Swapping residues in a nanobody against thioredoxin

Target, thioredoxin from Rikenellaceae: MNNFKQTISRTTPTLVDFYATWCGPCRTMHPILDRLAETLGSRVTILRYDIDDPQNAELVAEHSVRSVPTLVLYRAGRVAWRGSGVVSADHLADIIARIEKER

Starting nanobody, numbered sequentially along its chain: EVQLVESGGGLVQPGGSLRLSCVGSGRTFRVNPTGWYRQAPGQEPEFLARILPSGSTTYADSVKGRFTISRDLAKSTVYLQMDYLKPEDTAVYYCNAFVERTLKFAWGQGTQVTVSS

The predicted pose of the binder on its target:
Amino acid sequence: MNNFKQTISRTTPTLVDFYATWCGPCRTMHPILDRLAETLGSRVTILRYDIDDPQNAELVAEHSVRSVPTLVLYRAGRVAWRGSGVVSADHLADIIARIEKER
Amino acid sequence: EVQLVESGGGLVQPGGSLRLSCVGSGRTFRVNPTGWYRQAPGQEPEFLARILPSGSTTYADSVKGRFTISRDLAKSTVYLQMDYLKPEDTAVYYCNAFVERTLKFAWGQGTQVTVSS
Repeated sequence: MNNFKQTISRTTPTLVDFYATWCGPCRTMHPILDRLAETLGSRVTILRYDIDDPQNAELVAEHSVRSVPTLVLYRAGRVAWRGSGVVSADHLADIIARIEKER
Repeated sequence: EVQLVESGGGLVQPGGSLRLSCVGSGRTFRVNPTGWYRQAPGQEPEFLARILPSGSTTYADSVKGRFTISRDLAKSTVYLQMDYLKPEDTAVYYCNAFVERTLKFAWGQGTQVTVSS
């Protein structure tokens, strides 16, 4: 919990992926997130949490995860965007670029 | 619409057994991953077991060897056999199905299991 809270408090955007290993759309989303991380480098931090891992139970509950994949974009400790399902890397990059320009 | 109803909970002594049932609508268990969870008061929900449309099963370490998930597709029912019950197993037990078309979980309303001397 402390590492999560510290990470999402940064001014660098953090994209949080709540997923399940048995979820087909989650498996589609993971290479998309890998490519986004490759393209943006240090401009975004990506965290991934398996919803069935008991260590993540509090995080899952706190985020009211009712679908997978669920994506939450944080900046400076605040949720800047949230979505469910497969989202394109271009769409995520546009969202991140918009957030980077807001001060 | 996916509808799930749990039953089979109750009061049991330590070391005893219960079988929970989750009755689902239509083709729910043929096409959707289905799981069992439990929640004790003041705690977060805990994953217990999952059965996939393929029939593959997975278990949380905390219940492996004591709990068995199974299904009867003709009866549209998923079961959780719970053996060697302990007071720590006291909780409300829920089944859910992950509906891939909507990417949302459908949950039952839960059934209480109390393990007490």

Every structure here is computed, and the effect of each swap is inferred from those predictions rather than measured.

1. Problem: The working design, meaning the best so far, is the starting nanobody. Its CDR2 residue Arg50 lies against target Trp22 and forms a salt bridge with Asp52. Its CDR3 residue Phe105 touches target Trp22, Ile51 and Val68 and shares a backbone hydrogen bond with Arg66. Is R50Y/F105W predicted to bind better, worse or the same? Solution: Worse. The variant finds no reliable placement on the target. Tyrosine gives up the positive charge and tryptophan needs more room, so either swap could be responsible.

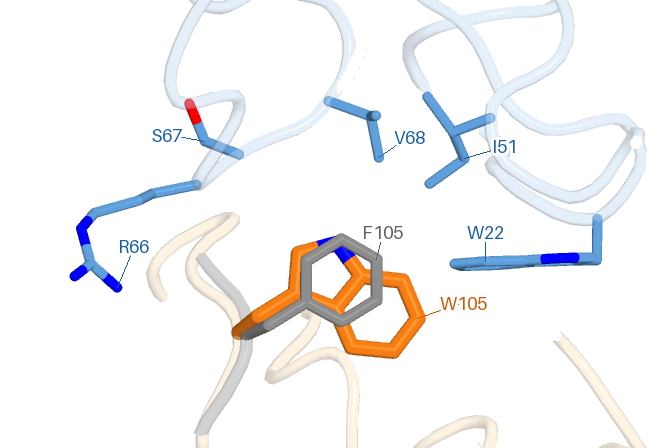
F105W overlaid on the earlier pose near target Trp22, Ile51 and Val68, with the old side chain gray, the new one orange and target residues blue. The close-ups each come from a single predicted structure, whose polar contacts are dashed; the discussion ignores those that don't recur across predictions.

2. Problem: In CDR3, Phe98 rests against target Trp22 and Val68, while Glu100 only grazes Gly24. Where does F98I/E100Y land in the predictions, relative to the working design? Solution: Below it, with no trustworthy model of the complex. Isoleucine may fit Trp22 less well than a flat ring does, but the new tyrosine could also be the obstacle.

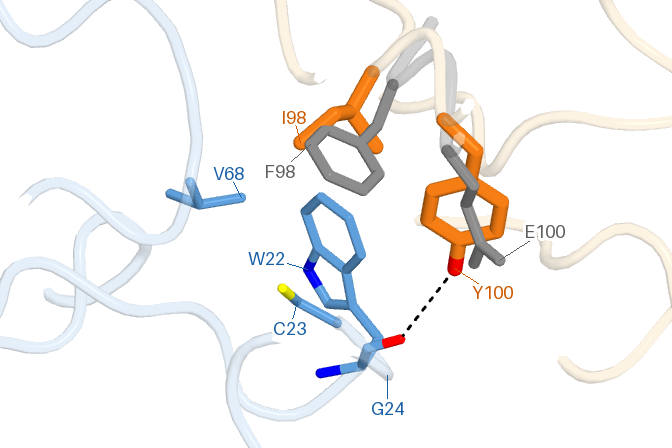
F98I/E100Y beside target Trp22, Gly24 and Val68.

3. Problem: Nanobody Leu103, in CDR3, contacts target Pro25 and makes a backbone hydrogen bond with Val68. Arg50 pairs with target Asp52. Predict the consequence of R50N/L103G for target engagement. Solution: Probably weaker engagement, and the binding pose becomes uncertain. Asparagine is short and neutral, while glycine removes a side chain and loosens the backbone. Either loss could matter.

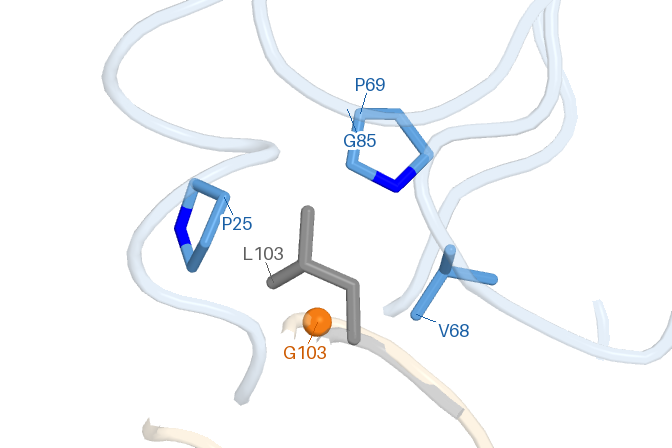
L103G near target Pro25, Val68 and Gly85.

4. Problem: The ring of nanobody Phe105 sits among target Trp22, Ile51 and Val68. Is the interaction likely to be reinforced by F105Y? Solution: No, likely undermined, as no convincing complex emerges. The only addition is a hydroxyl, which suggests that this largely nonpolar spot lacks either room or a hydrogen-bond partner for it.

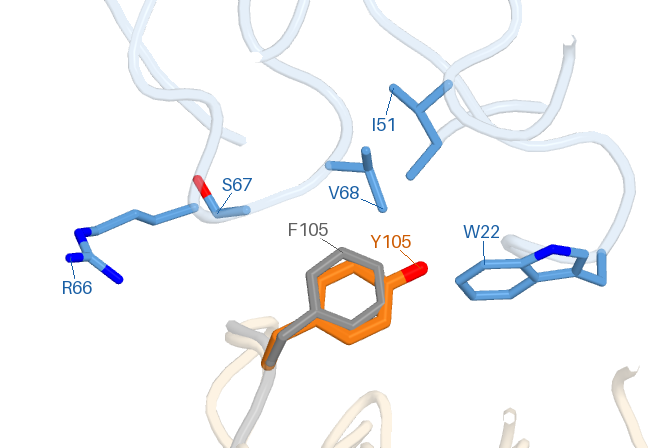
F105Y overlaid on the earlier pose among target Trp22, Ile51 and Val68.

5. Problem: Nanobody Arg50 touches both the ring of target Trp22 and the acidic Asp52. True or false: R50F is predicted to bind less tightly than the working design. Solution: True, and its position on the target is unresolved. Phenylalanine could in principle lie against a tryptophan, but it cannot form a salt bridge, so the missing charge is a likely cause.

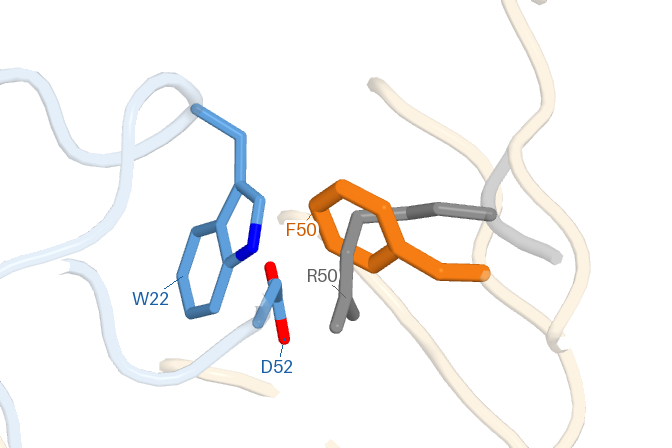
R50F beside target Trp22 and Asp52.

6. Problem: Nanobody Leu103 meets target Pro25, at a helix next to the Trp22 loop. Should L103R be expected to bind better, worse or the same? Solution: Worse, with no dependable pose. A long, charged side chain may be poorly accommodated against proline, right where the nanobody's backbone has to approach target Val68.

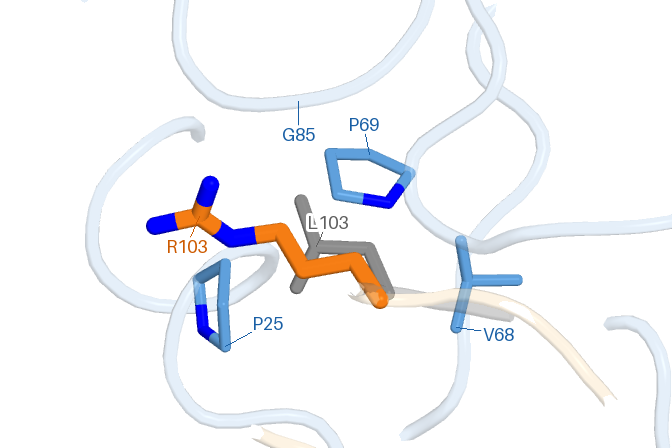
L103R near target Pro25, Val68 and Gly85.

7. Problem: Nanobody Arg50 and Phe98 both touch target Trp22, with Arg50 also reaching Asp52 and Phe98 reaching Val68. Where is R50L/F98W predicted to land relative to the working design? Solution: Below it, and the two proteins cannot be placed together with confidence. Leucine forfeits the salt bridge and tryptophan may crowd its neighbours, but this variant cannot separate those effects.

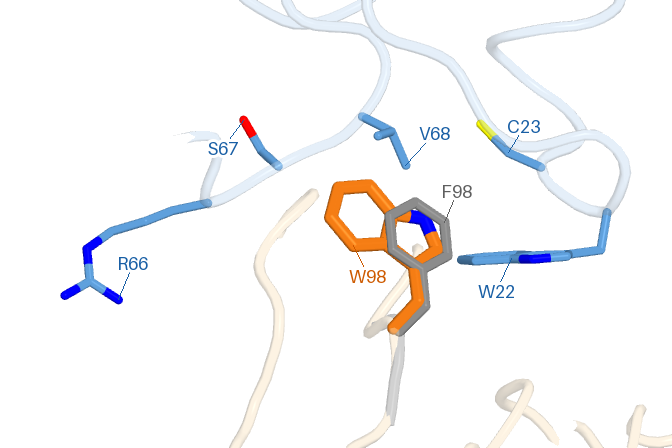
F98W overlaid on the earlier pose near target Trp22, Cys23 and Val68.

8. Problem: Now Phe98 stays, and only Arg50, the partner of target Trp22 and Asp52, changes. Predict the consequence of R50L for engagement. Solution: Probably weaker engagement, again without a credible pose. This swap is enough to do harm by itself, so variant 7 says little about tryptophan at 98. Neither an aromatic nor an aliphatic side chain seems able to replace the charged arginine.

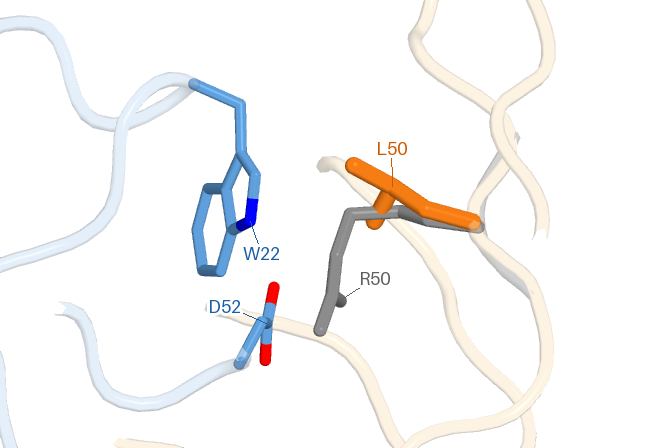
R50L overlaid on the earlier pose beside target Trp22 and Asp52.

9. Problem: Pro33, in CDR1, leans on target Trp22, as does Arg50 while pairing with Asp52. Is P33T/R50N likely to reinforce the interaction? Solution: No, it likely undermines it, leaving the pose in doubt. Every variant lacking Arg50 has fared poorly, so the lost salt bridge may suffice as an explanation. Threonine's own effect remains unknown.

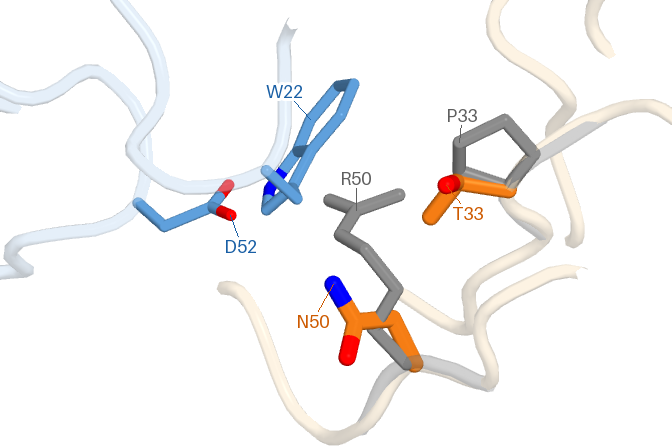
P33T/R50N overlaid on the earlier pose near target Trp22 and Asp52.

10. Problem: Nanobody Phe98 contacts Trp22 and Val68, which lie in separate target loops. True or false: F98Y is predicted to bind less tightly than the working design. Solution: False; it is predicted to bind far more tightly. Tyr98 keeps both contacts and adds a hydrogen bond to the backbone of Val68, although Phe105 loses its backbone bond to target Arg66. The ring probably preserves the fit while the hydroxyl anchors it. The same chemical change did harm at 105, so a hydroxyl's value depends on its surroundings. F98Y enters the working design.

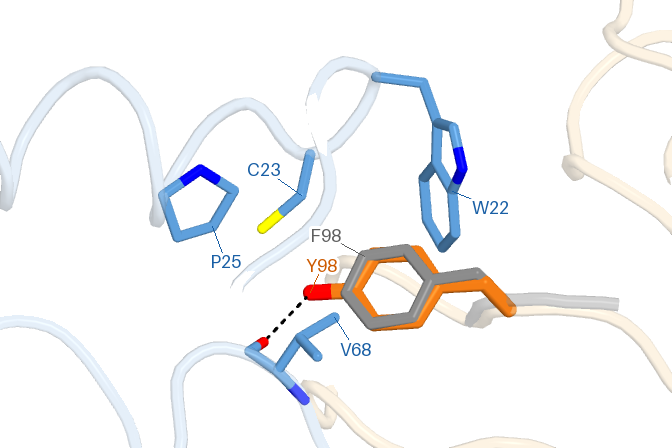
F98Y beside target Trp22, Pro25 and Val68.

11. Problem: Nanobody Leu103 touches target Pro25 and bonds to the Val68 backbone, while its CDR3 neighbour Lys104 merely brushes Arg66 and Ser67. Is L103I/K104Y predicted to be better, worse or the same? Solution: Better. Ile103 keeps the old contacts and also reaches target Ser67 and Ser84. Tyr104 settles against Ser67, and Phe105 regains its backbone bond to Arg66. A closer fit of CDR3 along this target loop probably helps, though neither swap can be credited separately. Both are carried forward.

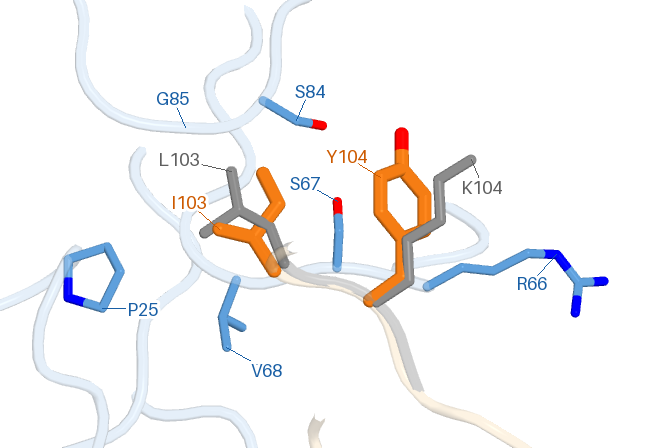
L103I/K104Y near target Pro25, Arg66, Ser67 and Ser84.

12. Problem: Leu52, in CDR2, rests on target Trp22. Ile103 touches target Pro25, Ser67 and Ser84 and bonds to the Val68 backbone. Where do the predictions put L52Q/I103M relative to the working design? Solution: About on par. Gln52 still meets Trp22, and Met103 keeps Pro25 and the backbone bond while trading the serines for Gly85. Among other shifts, framework Tyr37 gains a hydrogen bond to target Asp52, and framework Asp61 leaves target Pro54. The central contacts survive, which may explain the even result. Neither swap is kept.

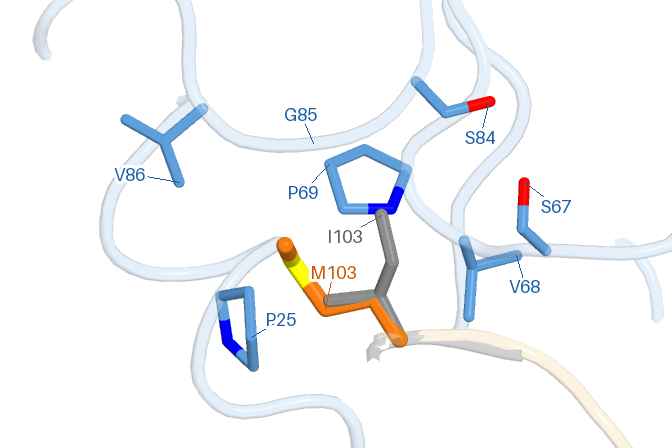
I103M near target Pro25, Val68, Ser84 and Gly85.

13. Problem: Nanobody Leu52 and Tyr98 both touch target Trp22, and Tyr98 also contacts Val68 and bonds to its backbone. Predict the consequence of L52R/Y98L for engagement. Solution: Probably much weaker engagement, with no reliable complex. Leucine at 98 has neither the ring nor the hydroxyl, a plausible cause. Arginine at 52 also puts another positive charge near nanobody Arg50, and may contribute.

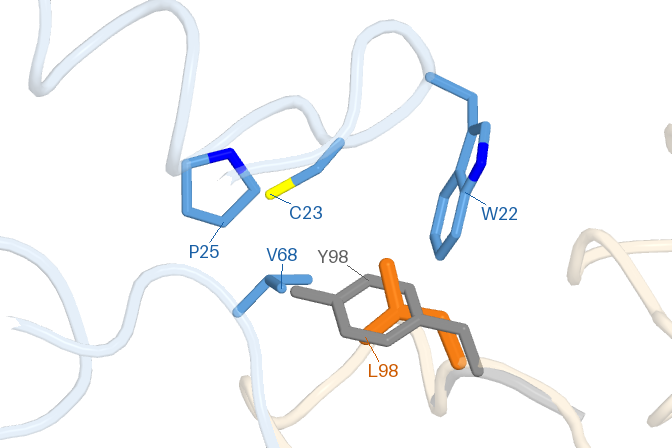
Y98L near target Trp22, Pro25 and Val68.

14. Problem: Nanobody Ile103 contacts target Pro25, Ser67 and Ser84, with its backbone bonded to Val68, and Tyr104 lies against Ser67. Is I103T/Y104R likely to reinforce the interaction? Solution: Yes, likely reinforced. Thr103 touches Pro25 and Gly85 and retains the backbone bond, while Arg104 stays on Ser67. Nanobody Glu100 gains a hydrogen bond to the backbone of target Gly24, and Phe105 again loses its bond to Arg66. Threonine is branched like isoleucine but smaller, so the loop may reseat favorably, although the two swaps' contributions are unresolved. Both join the working design.

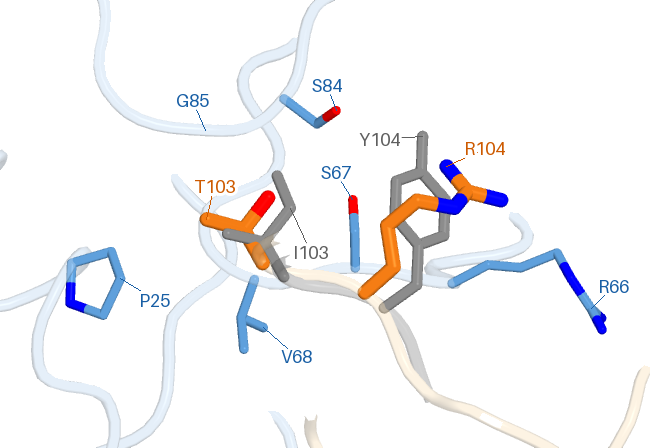
I103T/Y104R near target Pro25, Ser67, Val68 and Gly85.

15. Problem: Nanobody Pro33 touches target Trp22, and Glu100 now lies against Pro25 while bonding to the Gly24 backbone. True or false: P33I/E100D is predicted to bind less tightly than the working design. Solution: True, far less tightly, and the pose is no longer dependable. Aspartate keeps the charge but may be too short to reach Gly24. Replacing the rigid proline could also reshape CDR1 beside Trp22.

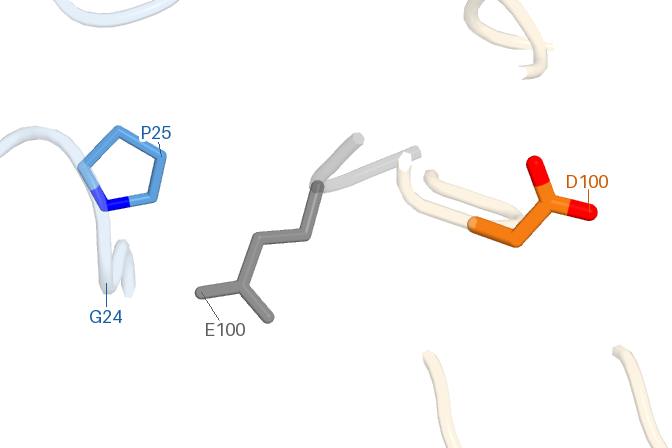
E100D overlaid on the earlier pose beside target Gly24 and Pro25.

16. Problem: Nanobody Thr103 sits against target Pro25 and Gly85, with a backbone bond to Val68. Is T103Y expected to be better, worse or the same? Solution: About the same. Tyr103 preserves all of these contacts, so the site apparently has room for a ring. In the framework, Tyr37 gains a hydrogen bond to target Asp52, Glu44 trades target Ser64 for Ala57 and Glu58, and Asp61 leaves Pro54, with no clear net effect. Threonine stays.

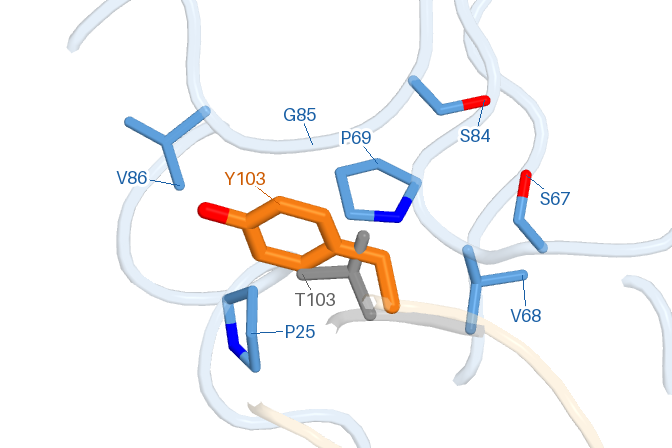
T103Y near target Pro25, Val68 and Gly85.

17. Problem: Consider again nanobody Thr103, which touches target Pro25 and Gly85 and bonds to the Val68 backbone. Where is T103N predicted to land relative to the working design? Solution: Far below it. Asn103 only skims Ser67 and Val68, losing Pro25, Gly85 and the backbone bond. Glu44 also loses its bond to target Ser64, but that happens harmlessly in variant 16. Asparagine is close to threonine in size yet lacks its methyl group, suggesting that nonpolar contact with Pro25 helps hold the backbone in place. The swap is dropped.

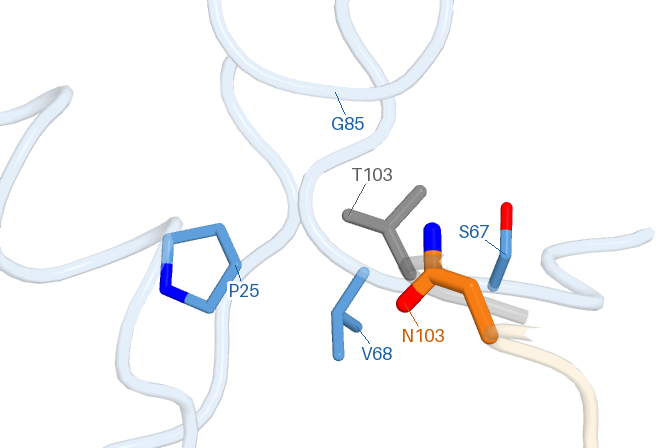
T103N near target Pro25, Ser67 and Val68.

18. Problem: Nanobody Pro33 and Tyr98 both contact target Trp22, and Tyr98 also touches Val68 and bonds to its backbone. Predict the consequence of P33M/Y98W for engagement. Solution: Probably much weaker engagement. Met33 still touches Trp22, Trp98 extends its contacts to Cys23 and Pro25, and Thr103 gains hydrogen bonds with target Ser67. However, the bond from position 98 to Val68 disappears, and nanobody Leu52 leaves Trp22. Broader contact apparently does not make up for these losses, though either swap could be responsible. Neither is kept.

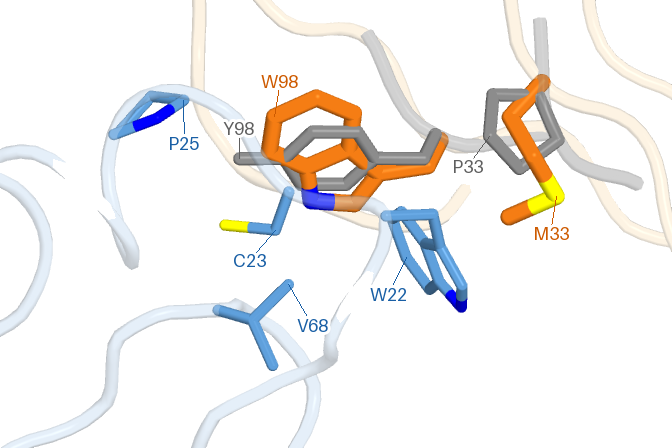
P33M/Y98W near target Trp22, Cys23, Pro25 and Val68.

The best design overall is variant 14, which differs from the start by F98Y/L103T/K104R. It is predicted to bind far better than the starting nanobody, and its interface is modelled with confidence.

Final sequence: EVQLVESGGGLVQPGGSLRLSCVGSGRTFRVNPTGWYRQAPGQEPEFLARILPSGSTTYADSVKGRFTISRDLAKSTVYLQMDYLKPEDTAVYYCNAYVERTTRFAWGQGTQVTVSS

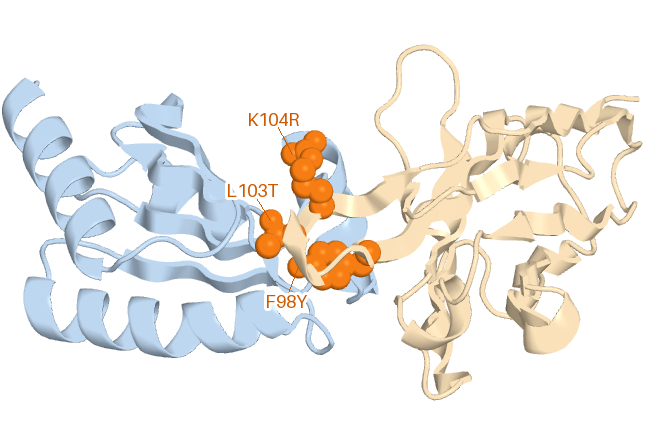
The final complex, with the target pale blue, the nanobody pale orange and the side chains that differ from the start as orange spheres.

What does this target want from a binder? The predictions favor surrounding target Trp22, here with nanobody Pro33, Arg50, Leu52, Tyr98 and Phe105, while hydrogen bonding to the backbone of target Val68. Tyrosine at 98 does both and gives the clearest gain from a single swap. Position 50 favors arginine, which pairs with target Asp52, and position 105 favors an unadorned phenylalanine ring.

Position 103 appears to need an uncharged side chain with some nonpolar surface for target Pro25, leaving its backbone bonded to Val68. Threonine and tyrosine do about equally well, and leucine, isoleucine and methionine also make these contacts. Arginine or tyrosine at 104 can lie against target Ser67, and glutamate at 100 can reach the Gly24 backbone.

The predictions argue against neutral replacements for Arg50, tyrosine at 105, and arginine or asparagine at 103. Replacing Pro33 or Glu100, or putting an aliphatic side chain or tryptophan at 98, also looks unfavorable, though those changes appear only alongside other swaps.